Client: The target is a toxin from Microbacteriaceae, possibly just one domain of it: MEKMAVCLLRFCASNFRQSCLVPYIRLGCVPSRTVTLERLRMASLQNEAREKARDFLENYWADGAGLVRFPVDPIIIANRLDVEVKGATLENEVSGVLMRKPGAENAEILLNKHDSERRKRFTCAHELGHLARRLDDRESKIGFVDSRDTLAGKGTDPEEIFANAFAAELLMPGVAVRKWWGDGISVLKIARIFDVSVPAMEVRLSSLGLK

The starting minibinder is: MPILNLKDISFNFIVDHIDEDGNEYEVPVKYWPGRKELKVEYDGKTKIVDLKNAKEVLKSLNGSIMEIAIKFMIELLLNFDVDDIIKLLKEEKK

In silico complex, binder last:
Amino acid sequence: MEKMAVCLLRFCASNFRQSCLVPYIRLGCVPSRTVTLERLRMASLQNEAREKARDFLENYWADGAGLVRFPVDPIIIANRLDVEVKGATLENEVSGVLMRKPGAENAEILLNKHDSERRKRFTCAHELGHLARRLDDRESKIGFVDSRDTLAGKGTDPEEIFANAFAAELLMPGVAVRKWWGDGISVLKIARIFDVSVPAMEVRLSSLGLK
Amino acid sequence: MPILNLKDISFNFIVDHIDEDGNEYEVPVKYWPGRKELKVEYDGKTKIVDLKNAKEVLKSLNGSIMEIAIKFMIELLLNFDVDDIIKLLKEEKK
Repeated sequence: MEKMAVCLLRFCASNFRQSCLVPYIRLGCVPSRTVTLERLRMASLQNEAREKARDFLENYWADGAGLVRFPVDPIIIANRLDVEVKGATLENEVSGVLMRKPGAENAEILLNKHDSERRKRFTCAHELGHLARRLDDRESKIGFVDSRDTLAGKGTDPEEIFANAFAAELLMPGVAVRKWWGDGISVLKIARIFDVSVPAMEVRLSSLGLK
Repeated sequence: MPILNLKDISFNFIVDHIDEDGNEYEVPVKYWPGRKELKVEYDGKTKIVDLKNAKEVLKSLNGSIMEIAIKFMIELLLNFDVDDIIKLLKEEKK
């Protein structure tokens, strides 16, 4: 049988005395596996969304020393991007709208004024995710169409996956969640720090593999 | 009011390399996702890698044990977010 070189990865928990008890990922010695385009595309979109959210935190939220205060306020971030955020009466089940009129320089975000404050915060972060994706394309395109047009139904699964991943990372940065959860801070207290609902915090912990 | 410097948060990994002859090497790696920076200390040497230049770094790597571990980490982090990597590693514990 042919011997092959291999690399394995172990994660060392923040508790140094327990650092060598984690399992490993094997790469480099397994033949290429067929992976669906959907899985590859969705994983790439989530990674891009998280990186964009971290860039937004650095460029529009952190102070000059790089310190991040919690909770993160997505409305302040929008304002620093010259995006006006307004409350509005929207159709039932519509939480938010991102739009930029043709010829306008800046986008605007409408939030359903009847939503709770926490819901508005998440919706604002979500719409910033749609904006972040369009900022990557804006130098190659003139104009910007509302992705929430009821006639067009333009929200696709990839765009919503990106926007949700962006919002989750912006409001609940993964490294901060891992730090406080690893320090033994309760889900209730972490949710209060981020100013998110407990169900949202539970979903975030699950998505990060912590619960 | 909690405050964090997200650029200072790091994660510690160990890359276990097993060569074709069955020799085993453990290479500690430290990763700062907020800075996109790897630090590898092995056999008295230290190398710091800026992942923003990952493709250029990959072209310059030779076959040393340290550089094999660096290549492995770069390829992993180019394809997966650190949160997904940690999640996968923790699922293997269960």

Consultant: All structures and binding effects here are inferred by computation rather than observed.

Client: What does Val15Ser/Leu88Met do to the binder?

Consultant: Val15, on a strand, touches the target's Cys7, and Leu88, on a helix, its Ile25. The candidate performs about the same in silico. Neither replacement keeps a steady contact, so those hydrophobic touches seem dispensable here. The start remains the running best.

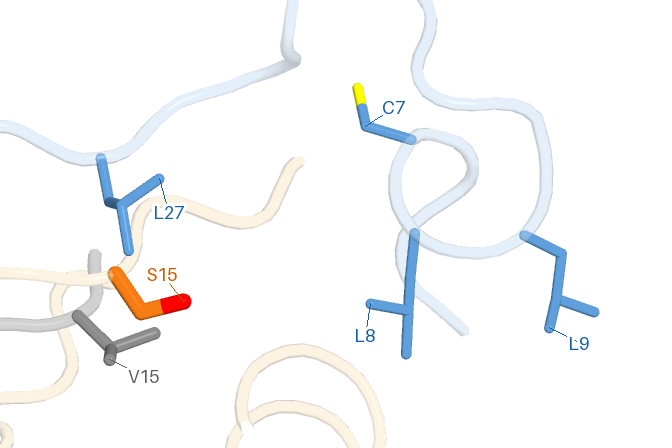
Val15Ser near target Cys7 and Leu9, with the old side chain gray, the new orange and target residues blue. Only one of the repeated predictions is pictured each time, with dashes for its possible hydrogen bonds; the text follows the consensus of the predictions, so the two can differ.

Client: And Ile68Tyr/Glu92Asp?

Consultant: Both are helix positions: Ile68 grazes target Cys7, and Glu92 lies against target Pro23. Little change is expected. Tyrosine also just skims Cys7, and the shorter aspartate hardly reaches Pro23, suggesting neither contact carries much weight.

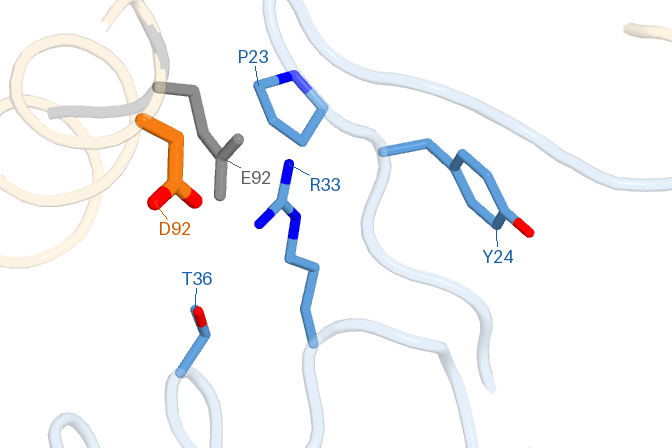
Glu92Asp near target Pro23 and Tyr24.

Client: What about Ile3Val/Asp16Glu/Leu89Ile?

Consultant: Ile3 rests on target Leu67 and Arg69. Asp16 pairs backbones with target Leu8 and forms a salt bridge to its Arg10, while Leu89 meets its Leu9 and Phe11. In silico, it is a draw. Val3 and Glu16 preserve those contacts, Glu16 adds a hydrogen bond to target Tyr24, and Ile89 shifts to target Pro23 and Ile25. Similar chemistry probably makes these swaps tolerable.

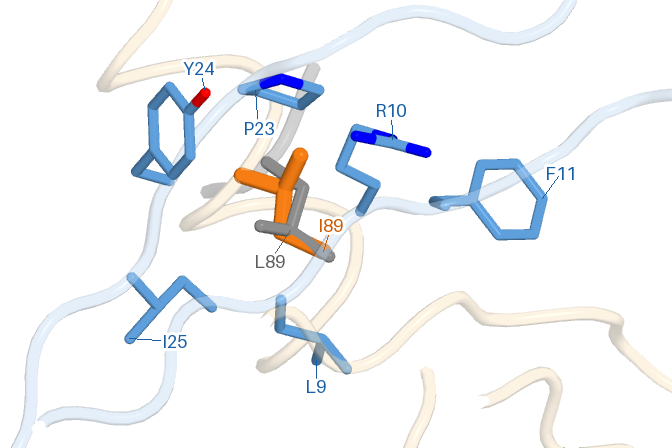
Leu89Ile among target Leu9, Phe11, Pro23 and Ile25.

Client: How does Asn12Phe/Asp19Trp fare?

Consultant: On the second strand, Asn12 pairs backbones with target Cys12, and Asp19 brushes target Met4 and Ala5. The pair is expected neither to help nor to hurt. The new rings contact the target's Cys12, Lys3 and Ala5, but binder His17 and Ile18 lose contacts with its Val6, perhaps cancelling any gain.

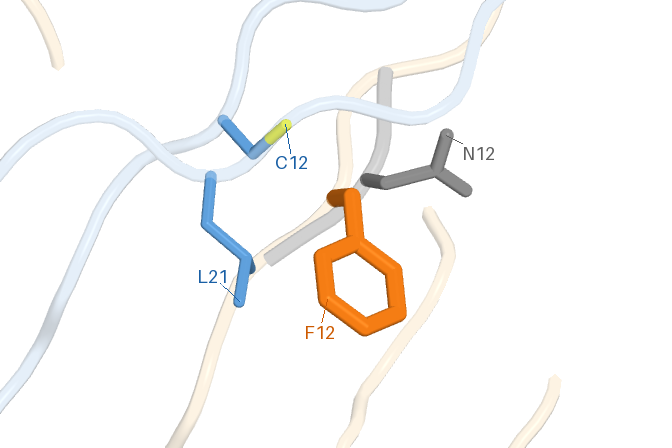
Asn12Phe beside target Cys12 and Leu21.

Client: And Leu4Arg/Ile14Val?

Consultant: Leu4, on the first strand, pairs backbones with target Val68 and nestles among its Phe70, Ala176, Lys179 and Trp180. Ile14 lies against target Arg10 and Cys12. This candidate underperforms badly in silico, with no reliable binding pose. Forcing a charge into a largely hydrophobic pocket is the likelier cause, though Val14 may contribute.

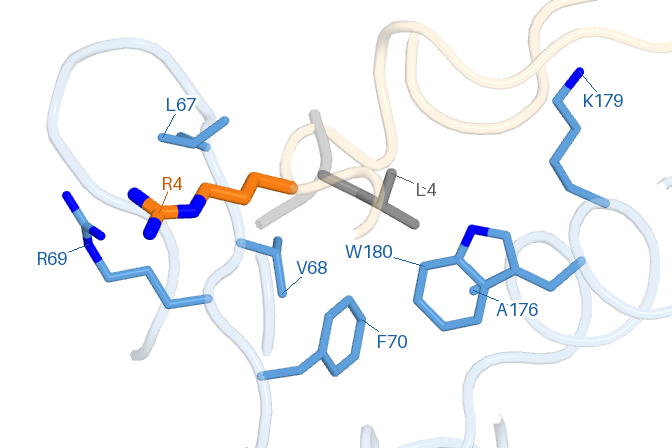
Leu4Arg among target Phe70, Ala176, Lys179 and Trp180.

Client: What happens with Ile18Glu/Lys90Ile?

Consultant: Strand residue Ile18 touches and pairs backbones with target Val6; helix residue Lys90 leans on target Phe11. The pair is expected to help greatly and becomes the running best. Glu18 keeps only the backbone bond, Ile90 still meets Phe11, and binder Leu88 gains target Leu40. Isoleucine may suit an aromatic neighbor better than charged lysine, but these modest changes don't explain so large a gain.

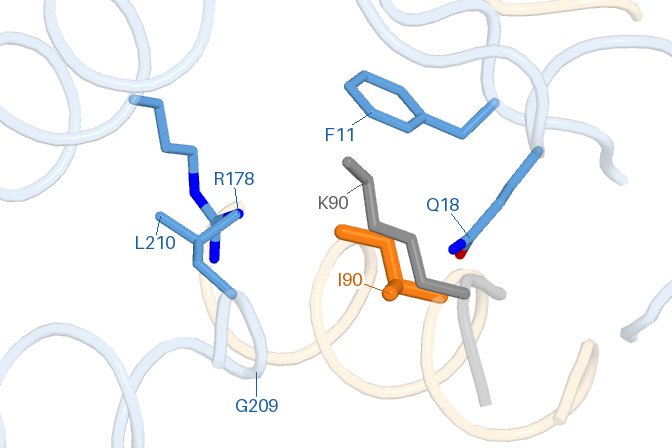
Lys90Ile near target Phe11 and Gly209.

Client: From there, what about Leu6Gln/Pro33Leu?

Consultant: Both loop residues touch target Val175, and Leu6 also reaches its Val68 and Pro173. These mutations are expected to hurt severely, and no dependable complex emerges. Polar glutamine probably suits that hydrophobic patch poorly, and losing proline may loosen its loop.

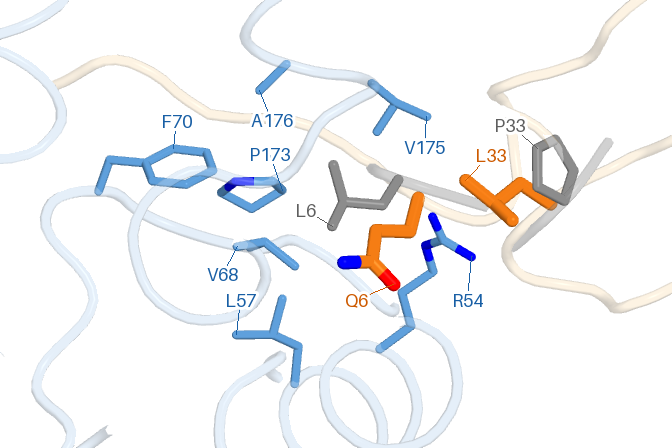
Leu6Gln/Pro33Leu near target Val68, Pro173 and Val175.

Client: And Asp83Ser/Lys87Tyr/Leu89Phe?

Consultant: All sit on the third helix. Asp83 forms salt bridges with target Arg54 and Arg178, Lys87 hydrogen-bonds to the backbone of target Ser207, and Leu89 contacts target Leu9, Phe11, Tyr24 and Ile25. The candidate underperforms by a wide margin in silico, and its placement is uncertain. Lost polar anchors or added bulk could be responsible.

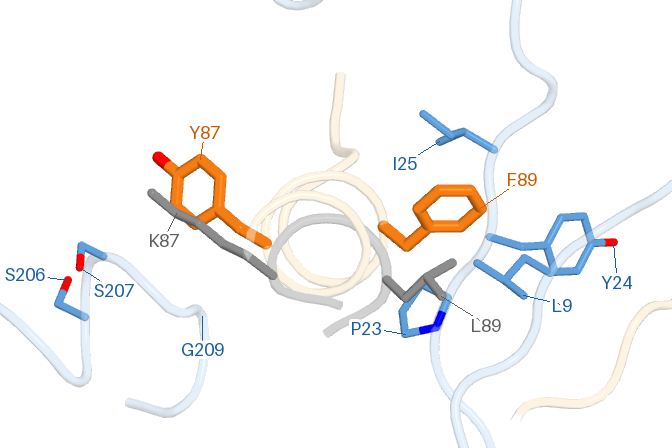
Lys87Tyr/Leu89Phe near target Ser207, Leu9 and Ile25.

Client: How about Phe13Ile/Glu92Gln?

Consultant: Phe13 touches target Leu9 and Phe11, and Glu92 now forms a salt bridge with target Arg39. Changing them is expected to hurt. Ile13 keeps both partners, but neutral Gln92 has none, and binder Asp81 loses its bridge to target Arg50. Weaker charge pairing is a plausible reason.

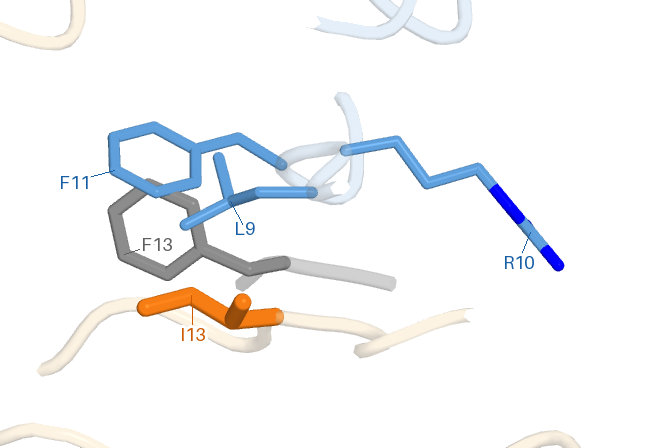
Phe13Ile beside target Leu9 and Phe11.

Client: What of Pro2Met/Phe80Val/Asp83Gln?

Consultant: Pro2 rests on target Trp180 and Ile193, loop residue Phe80 covers target Leu40 and Arg41, and Asp83 bridges its two arginines. The trio underperforms in silico. Met2 retains proline's contacts, but Val80 reaches only Leu40 and Gln83 loses both bridges, so the latter two are likelier causes.

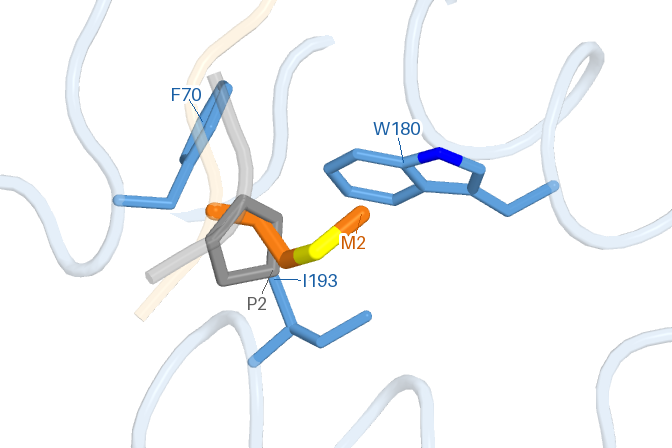
Pro2Met near target Phe70, Trp180 and Ile193.

Client: And Ile14Gln/Glu26Val/Asp81Glu?

Consultant: Ile14 lies along target Arg10, which Glu26 engages by charge from the third strand. Loop residue Asp81 bridges target Arg50 and Arg54. This combination is expected to hurt considerably. Both new strand side chains let go of Arg10, and Glu81 bridges only Arg54; these losses may add up.

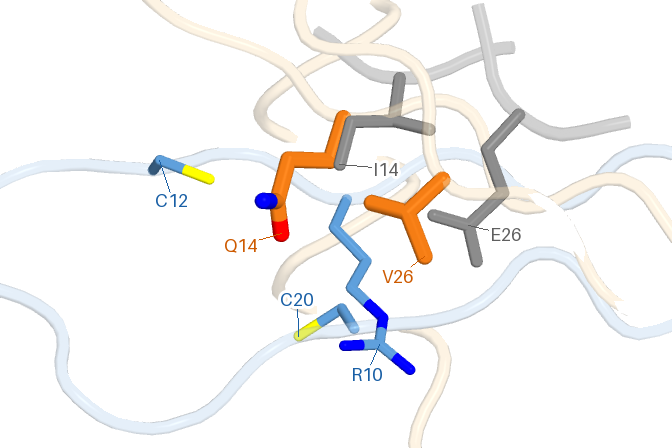
Ile14Gln/Glu26Val around target Arg10 and Cys12.

Client: What does Glu20Arg/Lys87Ala/Leu88His do?

Consultant: Loop residue Glu20 touches target Met4, Lys87 lies along target Ser207 to Gly209, and Leu88 contacts target Ile25, Thr36 and Leu40. In silico, the candidate underperforms. Arg20 and Ala87 only graze the target, and His88 keeps just Leu40. Thinner packing and the missing lysine hydrogen bond could explain it.

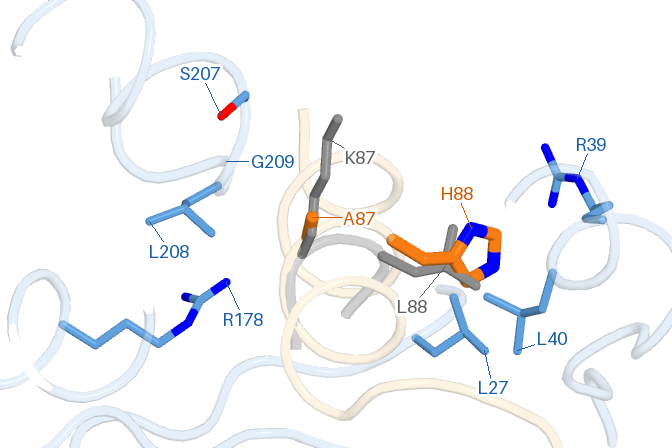
Lys87Ala/Leu88His near target Ser207 and Leu40.

Client: And Leu6Lys/Asp81Gln/Lys87Glu?

Consultant: Leu6 fills the patch around target Val68, Asp81 pairs with two target arginines, and Lys87 bonds to target Ser207. The candidate underperforms drastically in silico, without a trustworthy pose. Each mutation could contribute: one puts charge on a hydrophobic patch, one removes an acid, and one reverses a charge.

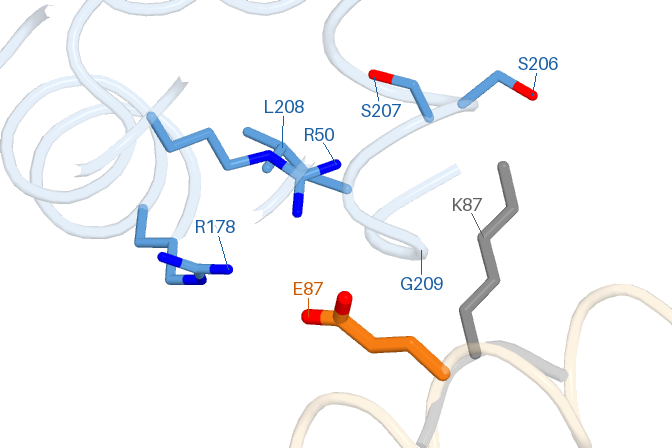
Lys87Glu near target Ser207, Leu208 and Gly209.

Client: How does Lys7Pro/Lys87Gln compare?

Consultant: Loop residue Lys7 has a salt bridge with target Glu58, and Lys87 has its Ser207 bond. Replacing both is expected to hurt. Pro7 moves to target Val68, Gln87 bonds to target Arg178 instead, and the first strand rearranges, losing its backbone bond from Pro2 to target Phe70. Either the shifted strand or the lost lysine contacts may matter.

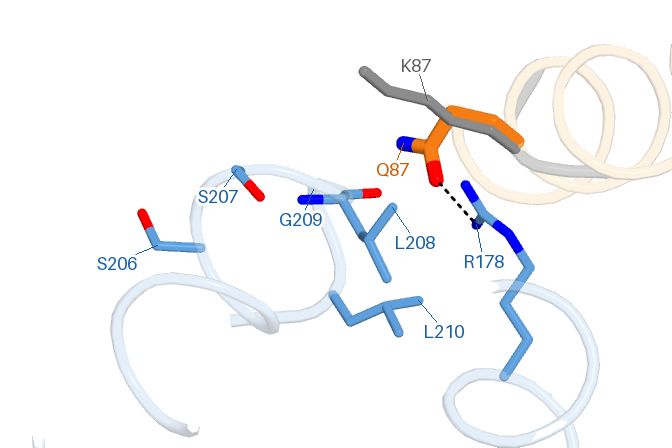
Lys87Gln near target Arg178 and Ser207.

Client: What about Phe11Gln/Asn12Asp/Ile68Glu?

Consultant: Binder Phe11 contacts the target's Phe11, Val175 and Arg178. Asn12 pairs with target Cys12, and Ile68 skims target Cys7. This candidate outperforms in silico and becomes the running best. Gln11 merely brushes Arg178, the new acids have no steady partners, and the second strand largely leaves the target. The contacts don't explain the gain, although extra negative charge might suit this arginine-rich surface.

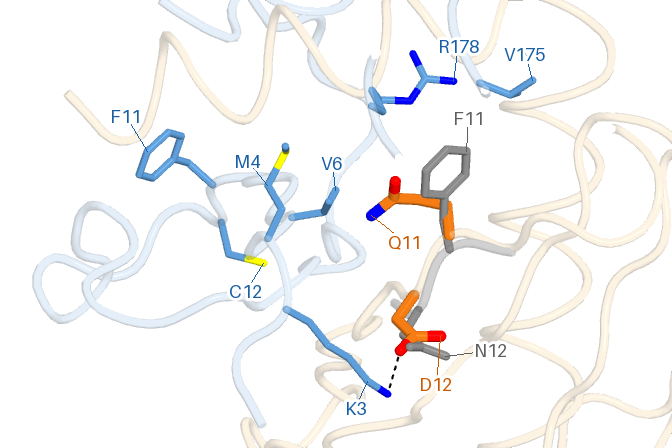
Phe11Gln/Asn12Asp near target Phe11, Cys12 and Arg178.

Client: Building on that, Glu68Asp/Leu89Phe?

Consultant: Neither helix residue has a steady target contact now. The pair is expected to hurt. Phe89 gains target Phe11 and Ile25, Asp68 gains nothing, and binder Asp16 loses target Tyr24. The cause is unclear, though aspartate generally stabilizes helices less than glutamate.

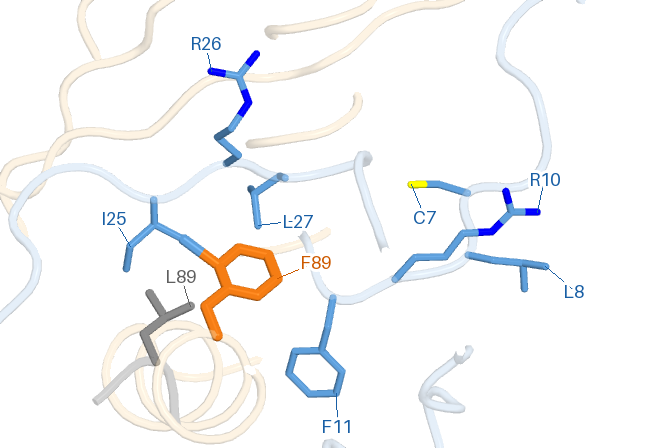
Leu89Phe near target Phe11 and Ile25.

Client: And Lys87Glu/Lys93Gln?

Consultant: Lys87 still bonds to target Ser207 and touches its Leu208; Lys93 has no steady partner. The result underperforms in silico. Gln93 picks up target Phe16 and Pro23, but Glu87 keeps only Leu208. Glutamate cannot donate lysine's hydrogen bond to a backbone carbonyl, which may be the cost.

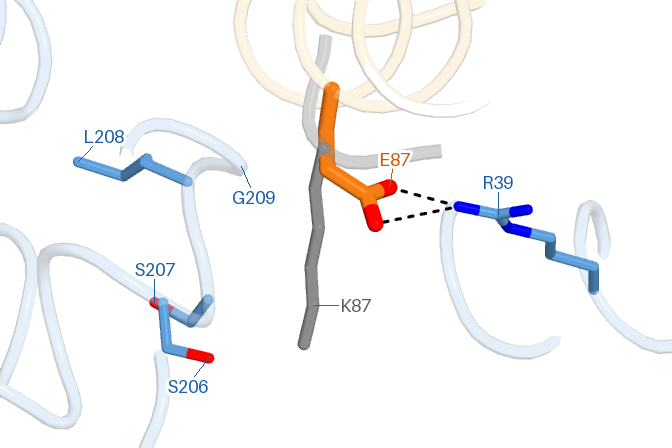
Lys87Glu beside target Ser207 and Leu208.

Client: What happens with Asp16Glu/His17Met/Asp81Glu?

Consultant: Asp16 now touches target Tyr24, His17 has no steady contact, and Asp81 bridges target Arg50 and Arg54. These mutations are expected to hurt. Glu16 re-engages target Leu8 and Arg10, Met17 meets target Met4 and Cys7, and Glu81 keeps both bridges. Contacts increase, so they offer no clear explanation.

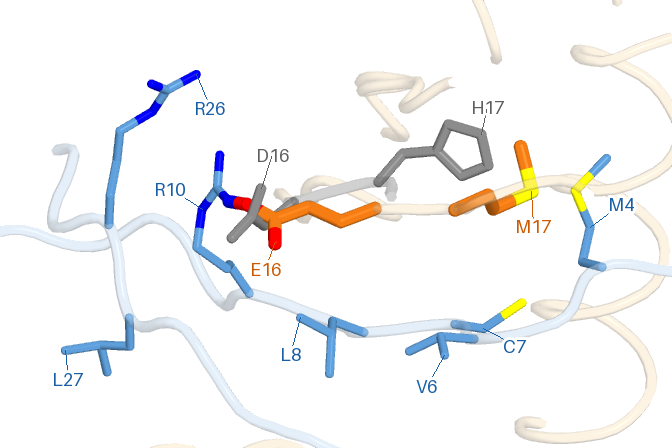
Asp16Glu/His17Met near target Met4, Cys7, Leu8 and Arg10.

Client: Which design is best overall?

Consultant: The one carrying Ile18Glu/Lys90Ile and Phe11Gln/Asn12Asp/Ile68Glu. It far outperforms the start in silico, with a confidently predicted interface: MPILNLKDISQDFIVDHEDEDGNEYEVPVKYWPGRKELKVEYDGKTKIVDLKNAKEVLKSLNGSIMEEAIKFMIELLLNFDVDDIIKLLIEEKK

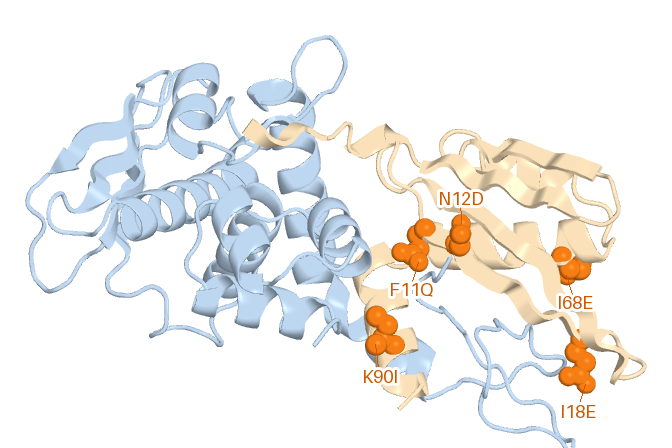
The whole final complex, target pale blue and binder pale orange, with side chains that differ from the start as orange spheres.

Client: So what does this target want from a binder?

Consultant: The predictions favor two anchors, though mutations came in groups, so individual roles are inferred. One is the binder's first strand and loop, pairing backbones with target Val68 and Phe70, with hydrophobic Leu4 and Leu6 against the surface around target Val175 and Trp180.

The other surrounds the third helix. Binder acids Asp81, Asp83, Asp84 and Glu92 meet target Arg50, Arg54, Arg178 and Arg39. Hydrophobic Phe80 and Leu88 cover target Leu40, Ile90 rests on target Gly209, and Lys87 bonds to the backbone of target Ser207.

The predictions argue against polar or charged side chains at binder positions 4 and 6, and against replacing Asp81, Asp83 or Lys87: every candidate doing so underperforms in silico. Adding contacts with the target's N-terminal stretch brings no predicted benefit in these candidates.